The target was a PAAR domain-containing protein: MMRKILCAGDVPKTGGQVLPPSAATCLIGNRQAALIGGQAFCAACGQTGIIIKAGGPYRPRYPGGEGALEFDVLQCGCQPLPKLLVVTHNQAKVEDQNQGITD

The starting binder was this nanobody, numbered sequentially along its chain: QVQLVESGGGLVQAGGSLRLSCAASGRTSSIVRIGWFRQAPGKERDIVAAIFLKYETTYYADSVKGRFTISRDNAKNTVYLQMNSLKPEDTAVYYCNAELFNEETMRMSRSWGQGTQVTVSS

Folding the sequences together gives this model.
Amino acid sequence: MMRKILCAGDVPKTGGQVLPPSAATCLIGNRQAALIGGQAFCAACGQTGIIIKAGGPYRPRYPGGEGALEFDVLQCGCQPLPKLLVVTHNQAKVEDQNQGITD
Amino acid sequence: QVQLVESGGGLVQAGGSLRLSCAASGRTSSIVRIGWFRQAPGKERDIVAAIFLKYETTYYADSVKGRFTISRDNAKNTVYLQMNSLKPEDTAVYYCNAELFNEETMRMSRSWGQGTQVTVSS
């Protein structure tokens, strides 16, 4: 599935914001790409949580680690855990599945 | 450990202003976010505003956008909430909250102040 790259300033479904990563990534426009293991604030429960993978396993790689994608989830105080939504751009996408399976 | 002391609450007429202060002490180097929450009688505690210290990124609840401003002083151990155009609906106990990140365990912890009462009369 083609999924948008998650960046700082993107939002959990429950409100809040994805925070700038603590380690080196890249810029999508003027926003830093987010990391798996990075942080986001959930406005619904008022907690800052950790971004964890959901869906397909493949991620872009940055010097700081694996990049997060839209619809990854935020480990915070909410149940169910909220999905993260890309709102800062509409351009950078990657495939989250193994490219070699059908080729 | 981090201790948080709120001050600046009180009684004010609708349309008035107050400035709340949150002074942090103790192991403040681990703080990643300071925020203000409020709790009205019979209601859950809700986020009002937050400041994330690395880049001073801010968050505001929709009900307070344009009226409230969160800021940090140059010493960076005190966070303020400037509350303008106050309404009776803003009446609540306001709590300061800090989130701390332990890089070794990858875990967040939280510390709360004791709260300060804000009462807005019509």

All structures and changes in binding described here came from computation, not experiment.

The first mutant was R33K/K54R. The binder's Arg33, in CDR1, had hydrogen-bonded to the backbone of target Gly46, while Lys54, in CDR2, had only grazed target Pro21 and Ser22. In this variant, recognition of the target was predicted to be better. Lys33 kept the hydrogen bond and also lay against target Phe41, Arg54 merely brushed Ser22, and binder Tyr55 gained a hydrogen bond to the backbone of target Pro20. The slimmer lysine may have fitted better beside the aromatic ring, although neither mutation was tested alone. This mutant became the template, the best design so far and the base for further mutations.

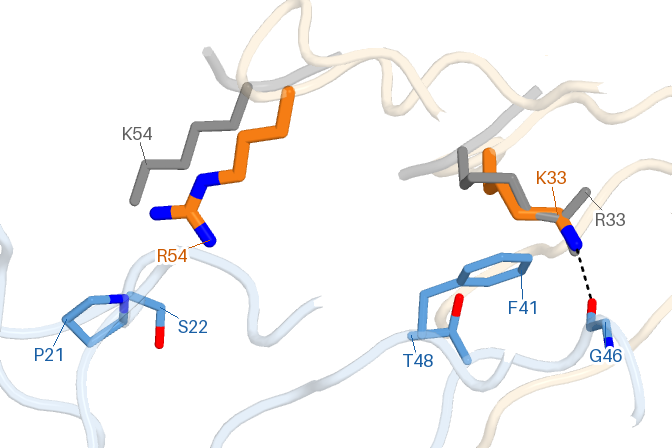
R33K/K54R is shown with old side chains in gray, new ones in orange, and target Pro21, Ser22, Phe41, Gly46 and Thr48 in blue. Each close-up shows one of several predicted models, with close polar atoms joined by dashes; the text follows the consensus of the predictions, so the two can differ.

Y55W/M106N enlarged the CDR2 ring resting on target Pro20 and replaced a CDR3 methionine that had no lasting contact. With both installed, the nanobody was predicted to be a roughly equivalent binder, so the template stayed. Trp55 kept the Pro20 contacts and reached target Leu19, while Asn106 skimmed target Gly37 and Ile50. Losses elsewhere, including the backbone hydrogen bond from binder Thr58 to target Gln17, may have offset the added packing.

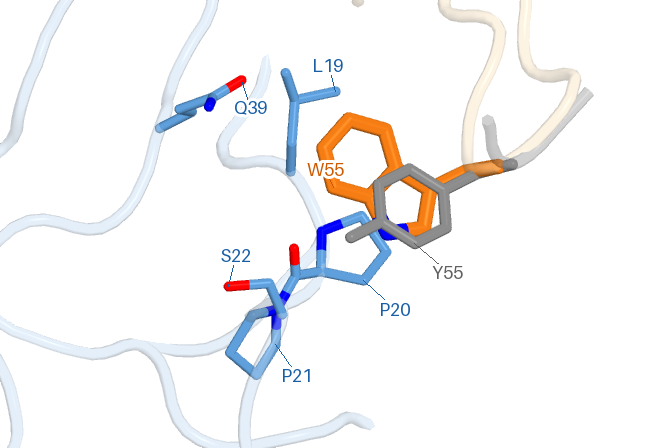
Y55W is shown near target Leu19, Pro20, Pro21, Ser22 and Gln39.

Y55N/R110L changed the same tyrosine along with Arg110 of CDR3, which had lain against target Gln47 and hydrogen-bonded to the backbone of target Thr48. The computed outcome was a large loss of binding, and the mutant was dropped. It could not be placed reliably on the target, so its contacts were unknown. Asparagine lacks a ring to cover proline, and a leucine side chain cannot donate hydrogen bonds, so either could have been responsible.

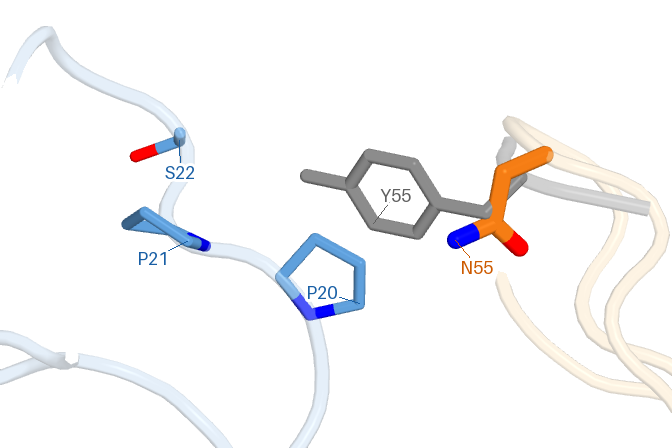
Y55N is overlaid on the template's pose beside target Pro20, Pro21 and Ser22.

F52L/R110D reversed the charge of the arginine beside target Gln47 and altered Phe52 of CDR2, whose ring had touched target Leu19 and Phe41. In this variant, modelled recognition was far poorer, and the template was kept. No dependable complex emerged. Leucine is still hydrophobic, whereas aspartate has neither arginine's reach nor its hydrogen-bond donors, which made R110D the likelier cause.

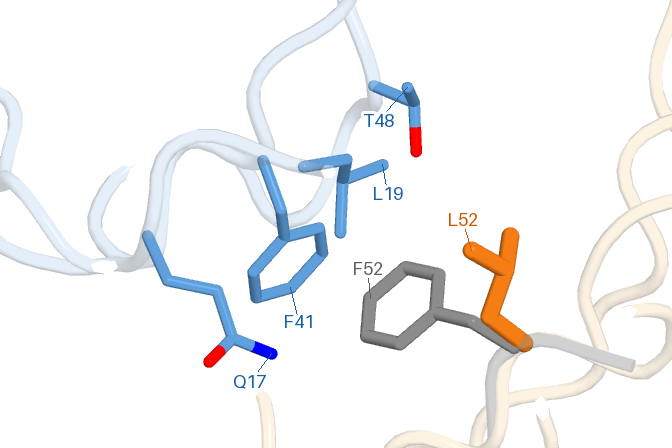
F52L is overlaid on the template's pose among target Gln17, Leu19, Phe41 and Thr48.

Y59A/E99S shortened two binder side chains. Tyr59, in CDR2, had covered target Gly16, Phe41 and Ala43. Glu99, in CDR3, had leaned on target Gln47 and Thr48, hydrogen-bonding to both the backbone and side chain of the threonine. With these mutations installed, the nanobody was expected to be a much inferior binder and was set aside. Its position was uncertain, but it had plausibly lost both a broad packing surface and a polar anchor.

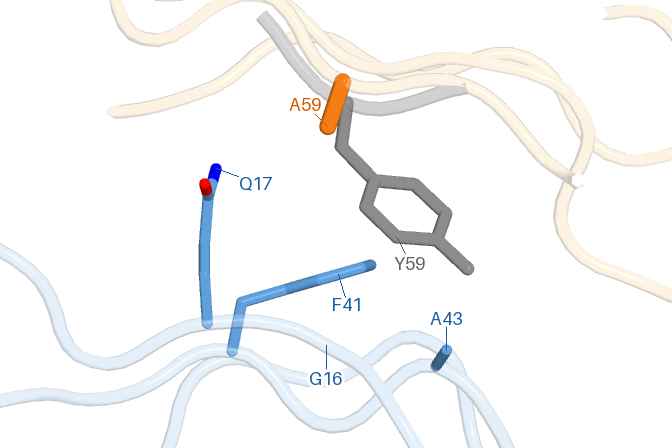
Y59A is superimposed on the template's pose near target Gly16, Gln17, Phe41 and Ala43.

R54K/E99H restored lysine where the binder grazed target Ser22 and replaced the glutamate bonded to target Thr48. The predicted outcome was a severe loss of binding, leaving the template unchanged. No trustworthy structure resulted. Because the starting design had accommodated Lys54, suspicion fell on histidine, whose mostly neutral ring is a poor substitute for a carboxylate's two accepting oxygens.

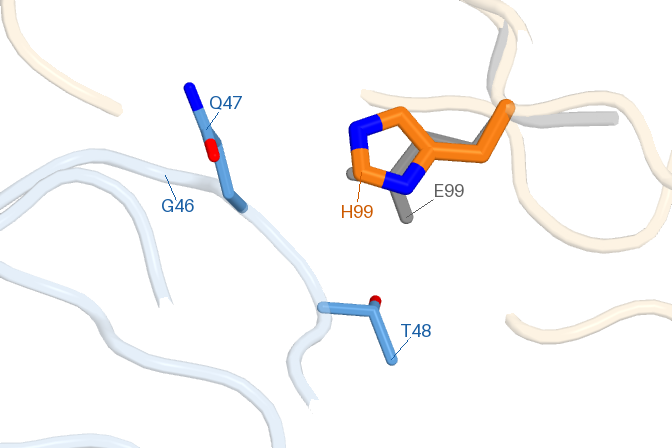
E99H is overlaid on the template's pose beside target Gly46, Gln47 and Thr48.

F52I/Y59F altered two CDR2 aromatics that had both touched target Phe41. In this variant, predicted recognition was much poorer, and neither mutation was kept. There were no reliable contacts to explain why. Isoleucine branches close to the backbone and may have fitted badly, but the missing tyrosine hydroxyl could also have mattered.

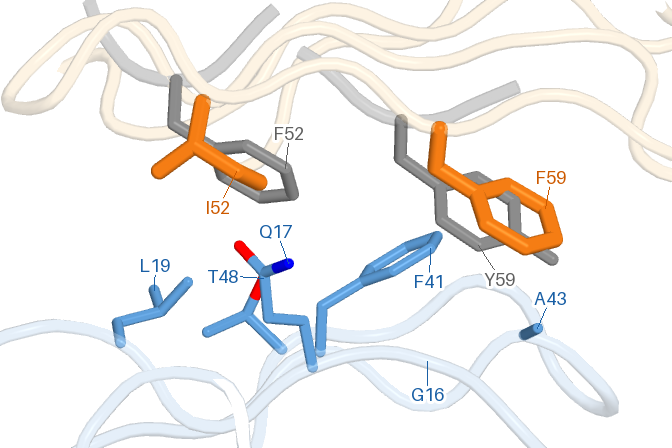
F52I/Y59F is shown with target Gly16, Gln17, Leu19, Phe41, Ala43 and Thr48.

K33R/F101P reverted the lysine touching target Phe41 and Gly46, and replaced a CDR3 phenylalanine that had brushed target Gln39. With the pair installed, the nanobody was predicted to be an inferior binder and was discarded. Arg33 held Gly46 but not Phe41, and Pro101 made no lasting contact. Binder Met108 and Arg110 lost contacts with target Thr48, and binder Tyr55 lost its hydrogen bond to target Pro20. Proline may have distorted CDR3, while the reversion may have undone the earlier gain.

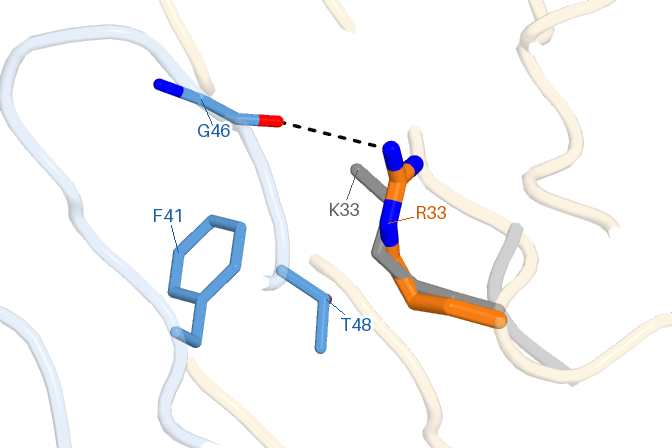
K33R is shown beside target Phe41, Gly46 and Thr48.

F52Y/R110K added a hydroxyl to the ring facing target Leu19 and Phe41, and exchanged the arginine at target Gln47 and Thr48 for lysine. The computed outcome was a large loss of binding, so the template stood. The mutant found no convincing placement. A hydroxyl may have been costly to bury, or positive charge alone may not have replaced arginine's flat, hydrogen-bonding tip.

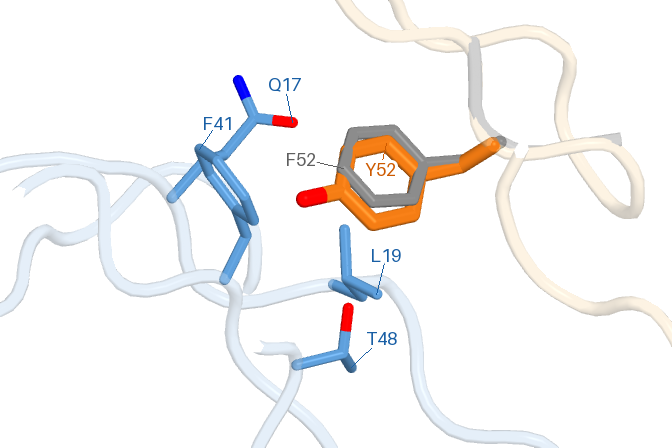
F52Y is shown among target Gln17, Leu19, Phe41 and Thr48.

F52L/E99D replaced the ring over target Leu19 and Phe41 and shortened the acid bonded to target Thr48. In this variant, predicted recognition was essentially intact, and the template was retained. Leu52 touched Leu19, Phe41 and also target Gln17, while Asp99 kept both hydrogen bonds to Thr48. Other contacts showed a mix of gains and losses. An aromatic ring at binder position 52 thus seemed dispensable here, and the shorter acid appeared able to do glutamate's job.

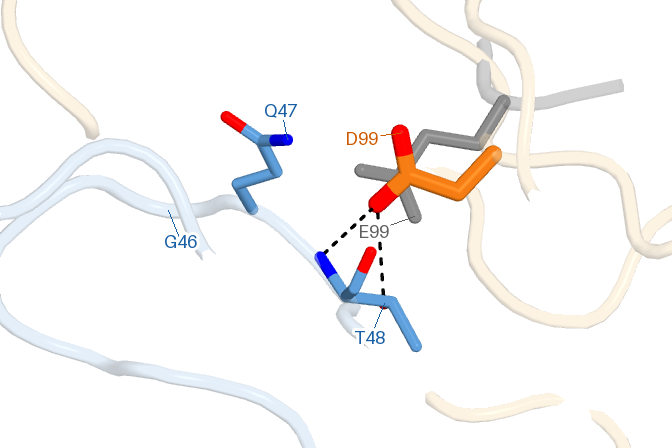
E99D is shown beside target Gly46, Gln47 and Thr48.

F52M/R110T again changed the phenylalanine on target Leu19 and Phe41 together with the arginine on target Gln47 and Thr48. With these installed, the nanobody was modelled as a far inferior binder and was not adopted. Its orientation remained unresolved. Threonine was probably too short to stand in for arginine, and flexible methionine may have packed less firmly than a ring.

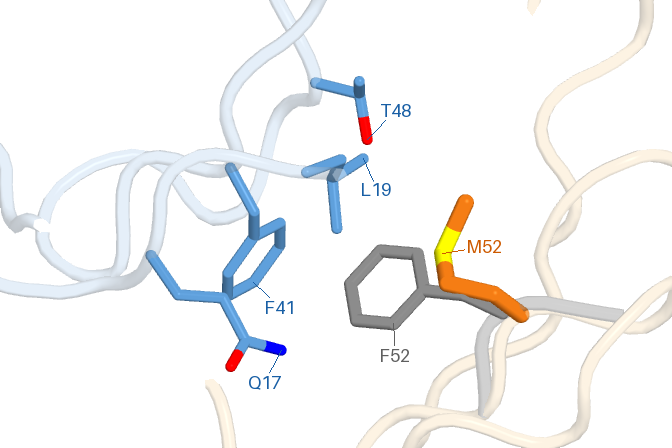
F52M is superimposed on the template's pose near target Gln17, Leu19, Phe41 and Thr48.

F52I/Y59E revisited the two binder rings in contact with target Phe41. The predicted outcome was a steep loss of binding, and the template remained. No credible complex was obtained. Glutamate would have brought a charge to a largely nonpolar patch, but the milder Y59F had fared similarly alongside F52I, so the shared isoleucine was also suspect.

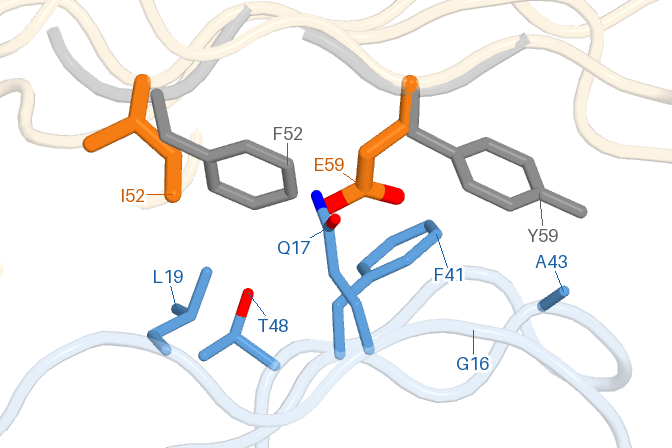
F52I/Y59E is overlaid on the template's pose with target Gly16, Gln17, Leu19, Phe41, Ala43 and Thr48.

F52S/E99N put neutral polar residues in place of the ring on target Leu19 and Phe41 and the acid on target Thr48. In this variant, computed recognition was far poorer, and the mutant was dropped. Although it could not be positioned with confidence, the contrast with F52L/E99D suggested that hydrophobic bulk at binder position 52, a carboxylate at 99, or both were needed.

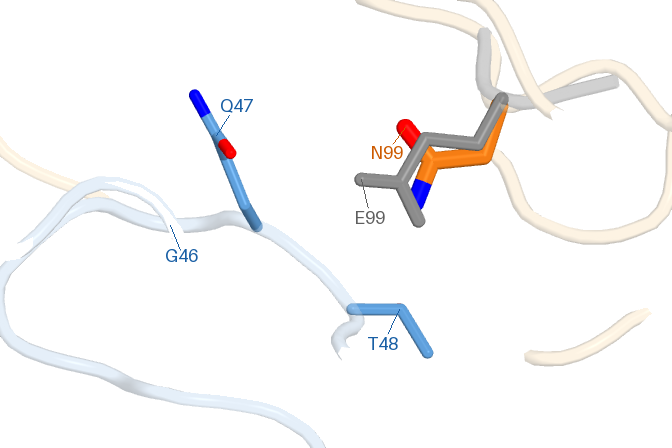
E99N is overlaid on the template's pose beside target Gly46, Gln47 and Thr48.

T58W/E99D shortened the acid at target Thr48 and enlarged Thr58 of CDR2, whose backbone had hydrogen-bonded to target Gln17. With both installed, the nanobody was predicted to be a superior binder, and it became the template. Trp58 kept the backbone bond, and Asp99 kept both bonds to Thr48. Binder Thr57 gained a hydrogen bond to Gln17, and binder Val32 and Ile47 reached target Gln39 and Gly46, respectively, though some packing was lost, including that of binder Lys33 on target Phe41. The tryptophan side chain made no clear contact, so any benefit from it was probably indirect and could not be separated from that of E99D.

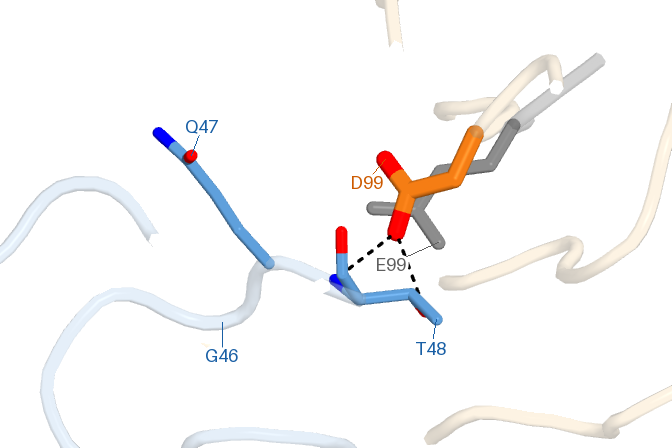
E99D is shown with target Gly46, Gln47 and Thr48.

F52I/R110Q changed the ring on target Leu19 and Phe41 and the arginine that, in the new template, simply rested against target Gln47. The modelled outcome was a large loss of binding, and the template was kept. Ile52 still touched both partners, and Gln110 even hydrogen-bonded to Gln47. However, binder Thr57 and Trp58 lost their bonds to target Gln17, and binder Ile47 left Phe41. The mutations may have preserved local contacts at the cost of shifting CDR2.

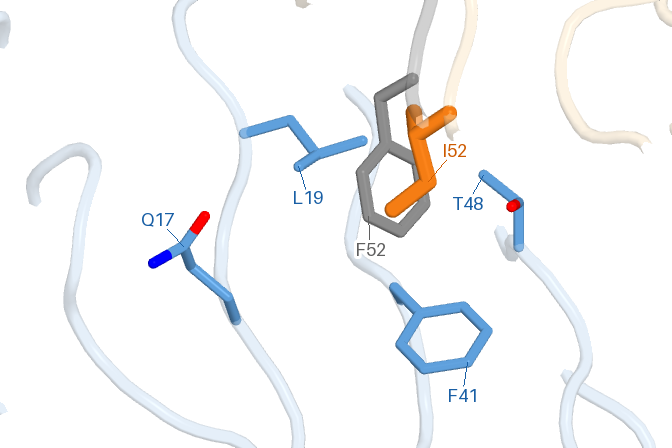
F52I is shown among target Gln17, Leu19, Phe41 and Thr48.

Y55W/T57L altered two CDR2 residues. Tyr55 had covered target Leu19 and Pro20 and bonded to the proline's backbone, while Thr57 had bonded to target Gln17. In this variant, recognition was predicted to be better, making it the new template. Both hydrogen bonds disappeared, but Trp55 still covered Leu19 and Pro20, and Leu57 joined it on Pro20. Burying this nonpolar loop plausibly outweighed bonds for which water could compete. Y55W had brought no gain alongside M106N, hinting that Leu57 or the changed surroundings mattered.

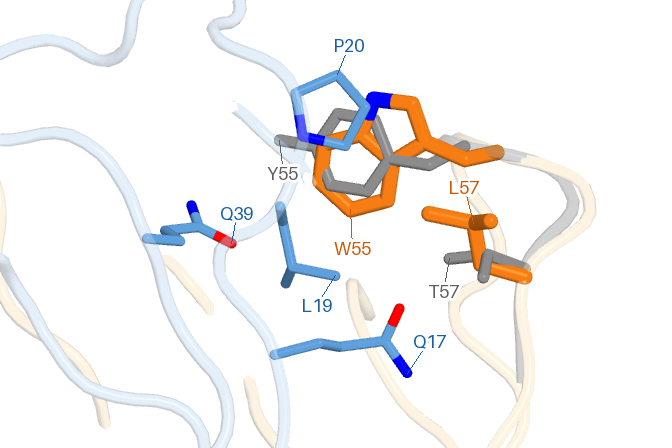
Y55W/T57L is shown near target Gln17, Leu19, Pro20 and Gln39.

F52M/M108S replaced the ring on target Leu19 and Phe41 and a CDR3 methionine lying across target Thr48 and Ile50. With these installed, the nanobody was expected to be a much inferior binder and was discarded. Met52 held only Phe41, and Ser108 scarcely reached Ile50. Despite some new contacts, binder Leu57 left target Pro20, and binder Trp58 and Asp99 lost hydrogen bonds to target Gln17 and the Thr48 side chain, respectively. Reduced packing at either site may have loosened the wider interface.

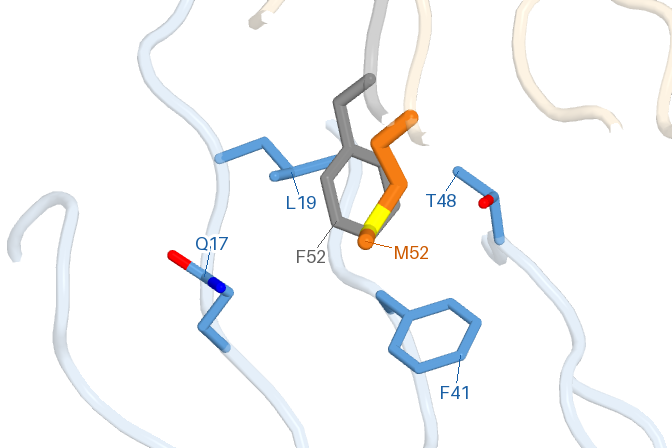
F52M is shown with target Gln17, Leu19, Phe41 and Thr48.

D99E/F101P lengthened the acid bonded to target Thr48 and removed a CDR3 ring that now rested on target Ile50. The predicted outcome was a loss of binding, so the template stayed. Glu99 kept both hydrogen bonds, but Pro101 made no persistent contact, binder Met108 slipped off Ile50, and binder Ala50 left target Phe41. Both mutants containing F101P had lost ground and disturbed Met108, which implicated proline without isolating it.

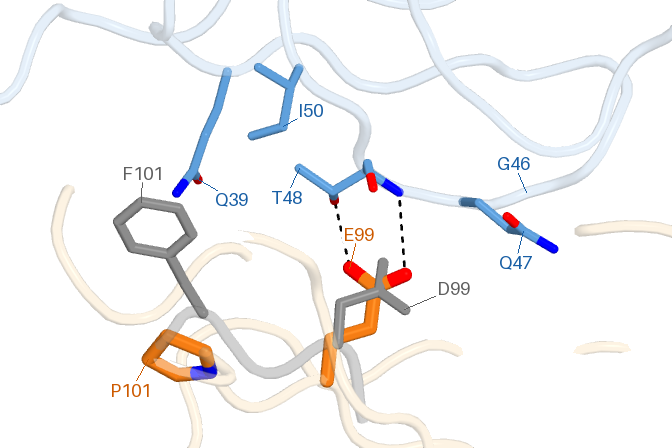
D99E/F101P is shown beside target Gln39, Gly46, Gln47, Thr48 and Ile50.

The best design overall carried R33K/K54R/Y55W/T57L/T58W/E99D. It was predicted to bind far better than the starting nanobody, with moderate confidence in its modelled interface. Its sequence was: QVQLVESGGGLVQAGGSLRLSCAASGRTSSIVKIGWFRQAPGKERDIVAAIFLRWELWYYADSVKGRFTISRDNAKNTVYLQMNSLKPEDTAVYYCNADLFNEETMRMSRSWGQGTQVTVSS

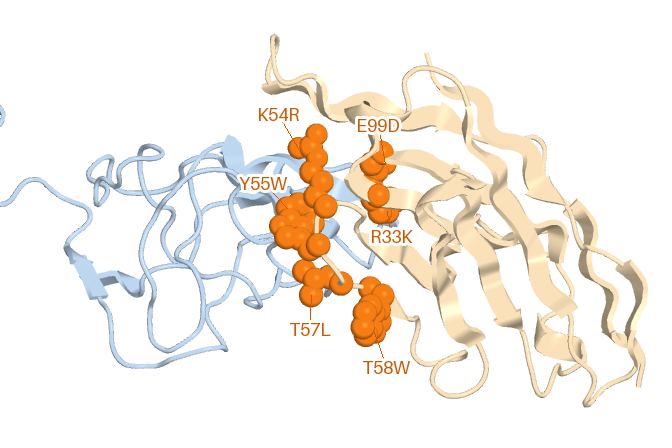
The final complex is shown with the target in pale blue, the binder in pale orange and the mutated side chains as orange spheres.

For this target, the predictions favored hydrophobic cover over Leu19, Pro20 and Phe41. Binder Trp55 and Leu57 covered the proline, Phe52 bridged Leu19 and Phe41, and Ile47, Ala50 and Tyr59 surrounded Phe41, while the Trp58 backbone held target Gln17. Along the target strand from Gly46 to Ile50, they favored specific binder partners: Lys33 for the Gly46 backbone, Arg110 for Gln47, an acid at position 99 for Thr48, and the bulky nonpolar Phe101 and Met108 for Ile50.

The predictions argued against removing the binder's acid at 99, replacing Arg110 or Tyr59, putting small polar residues at 55 or 108, or introducing proline at 101. At position 52, leucine was the only replacement tolerated, and only alongside E99D. Because mutations always came in pairs, these preferences were inferences, firmest where different pairings agreed.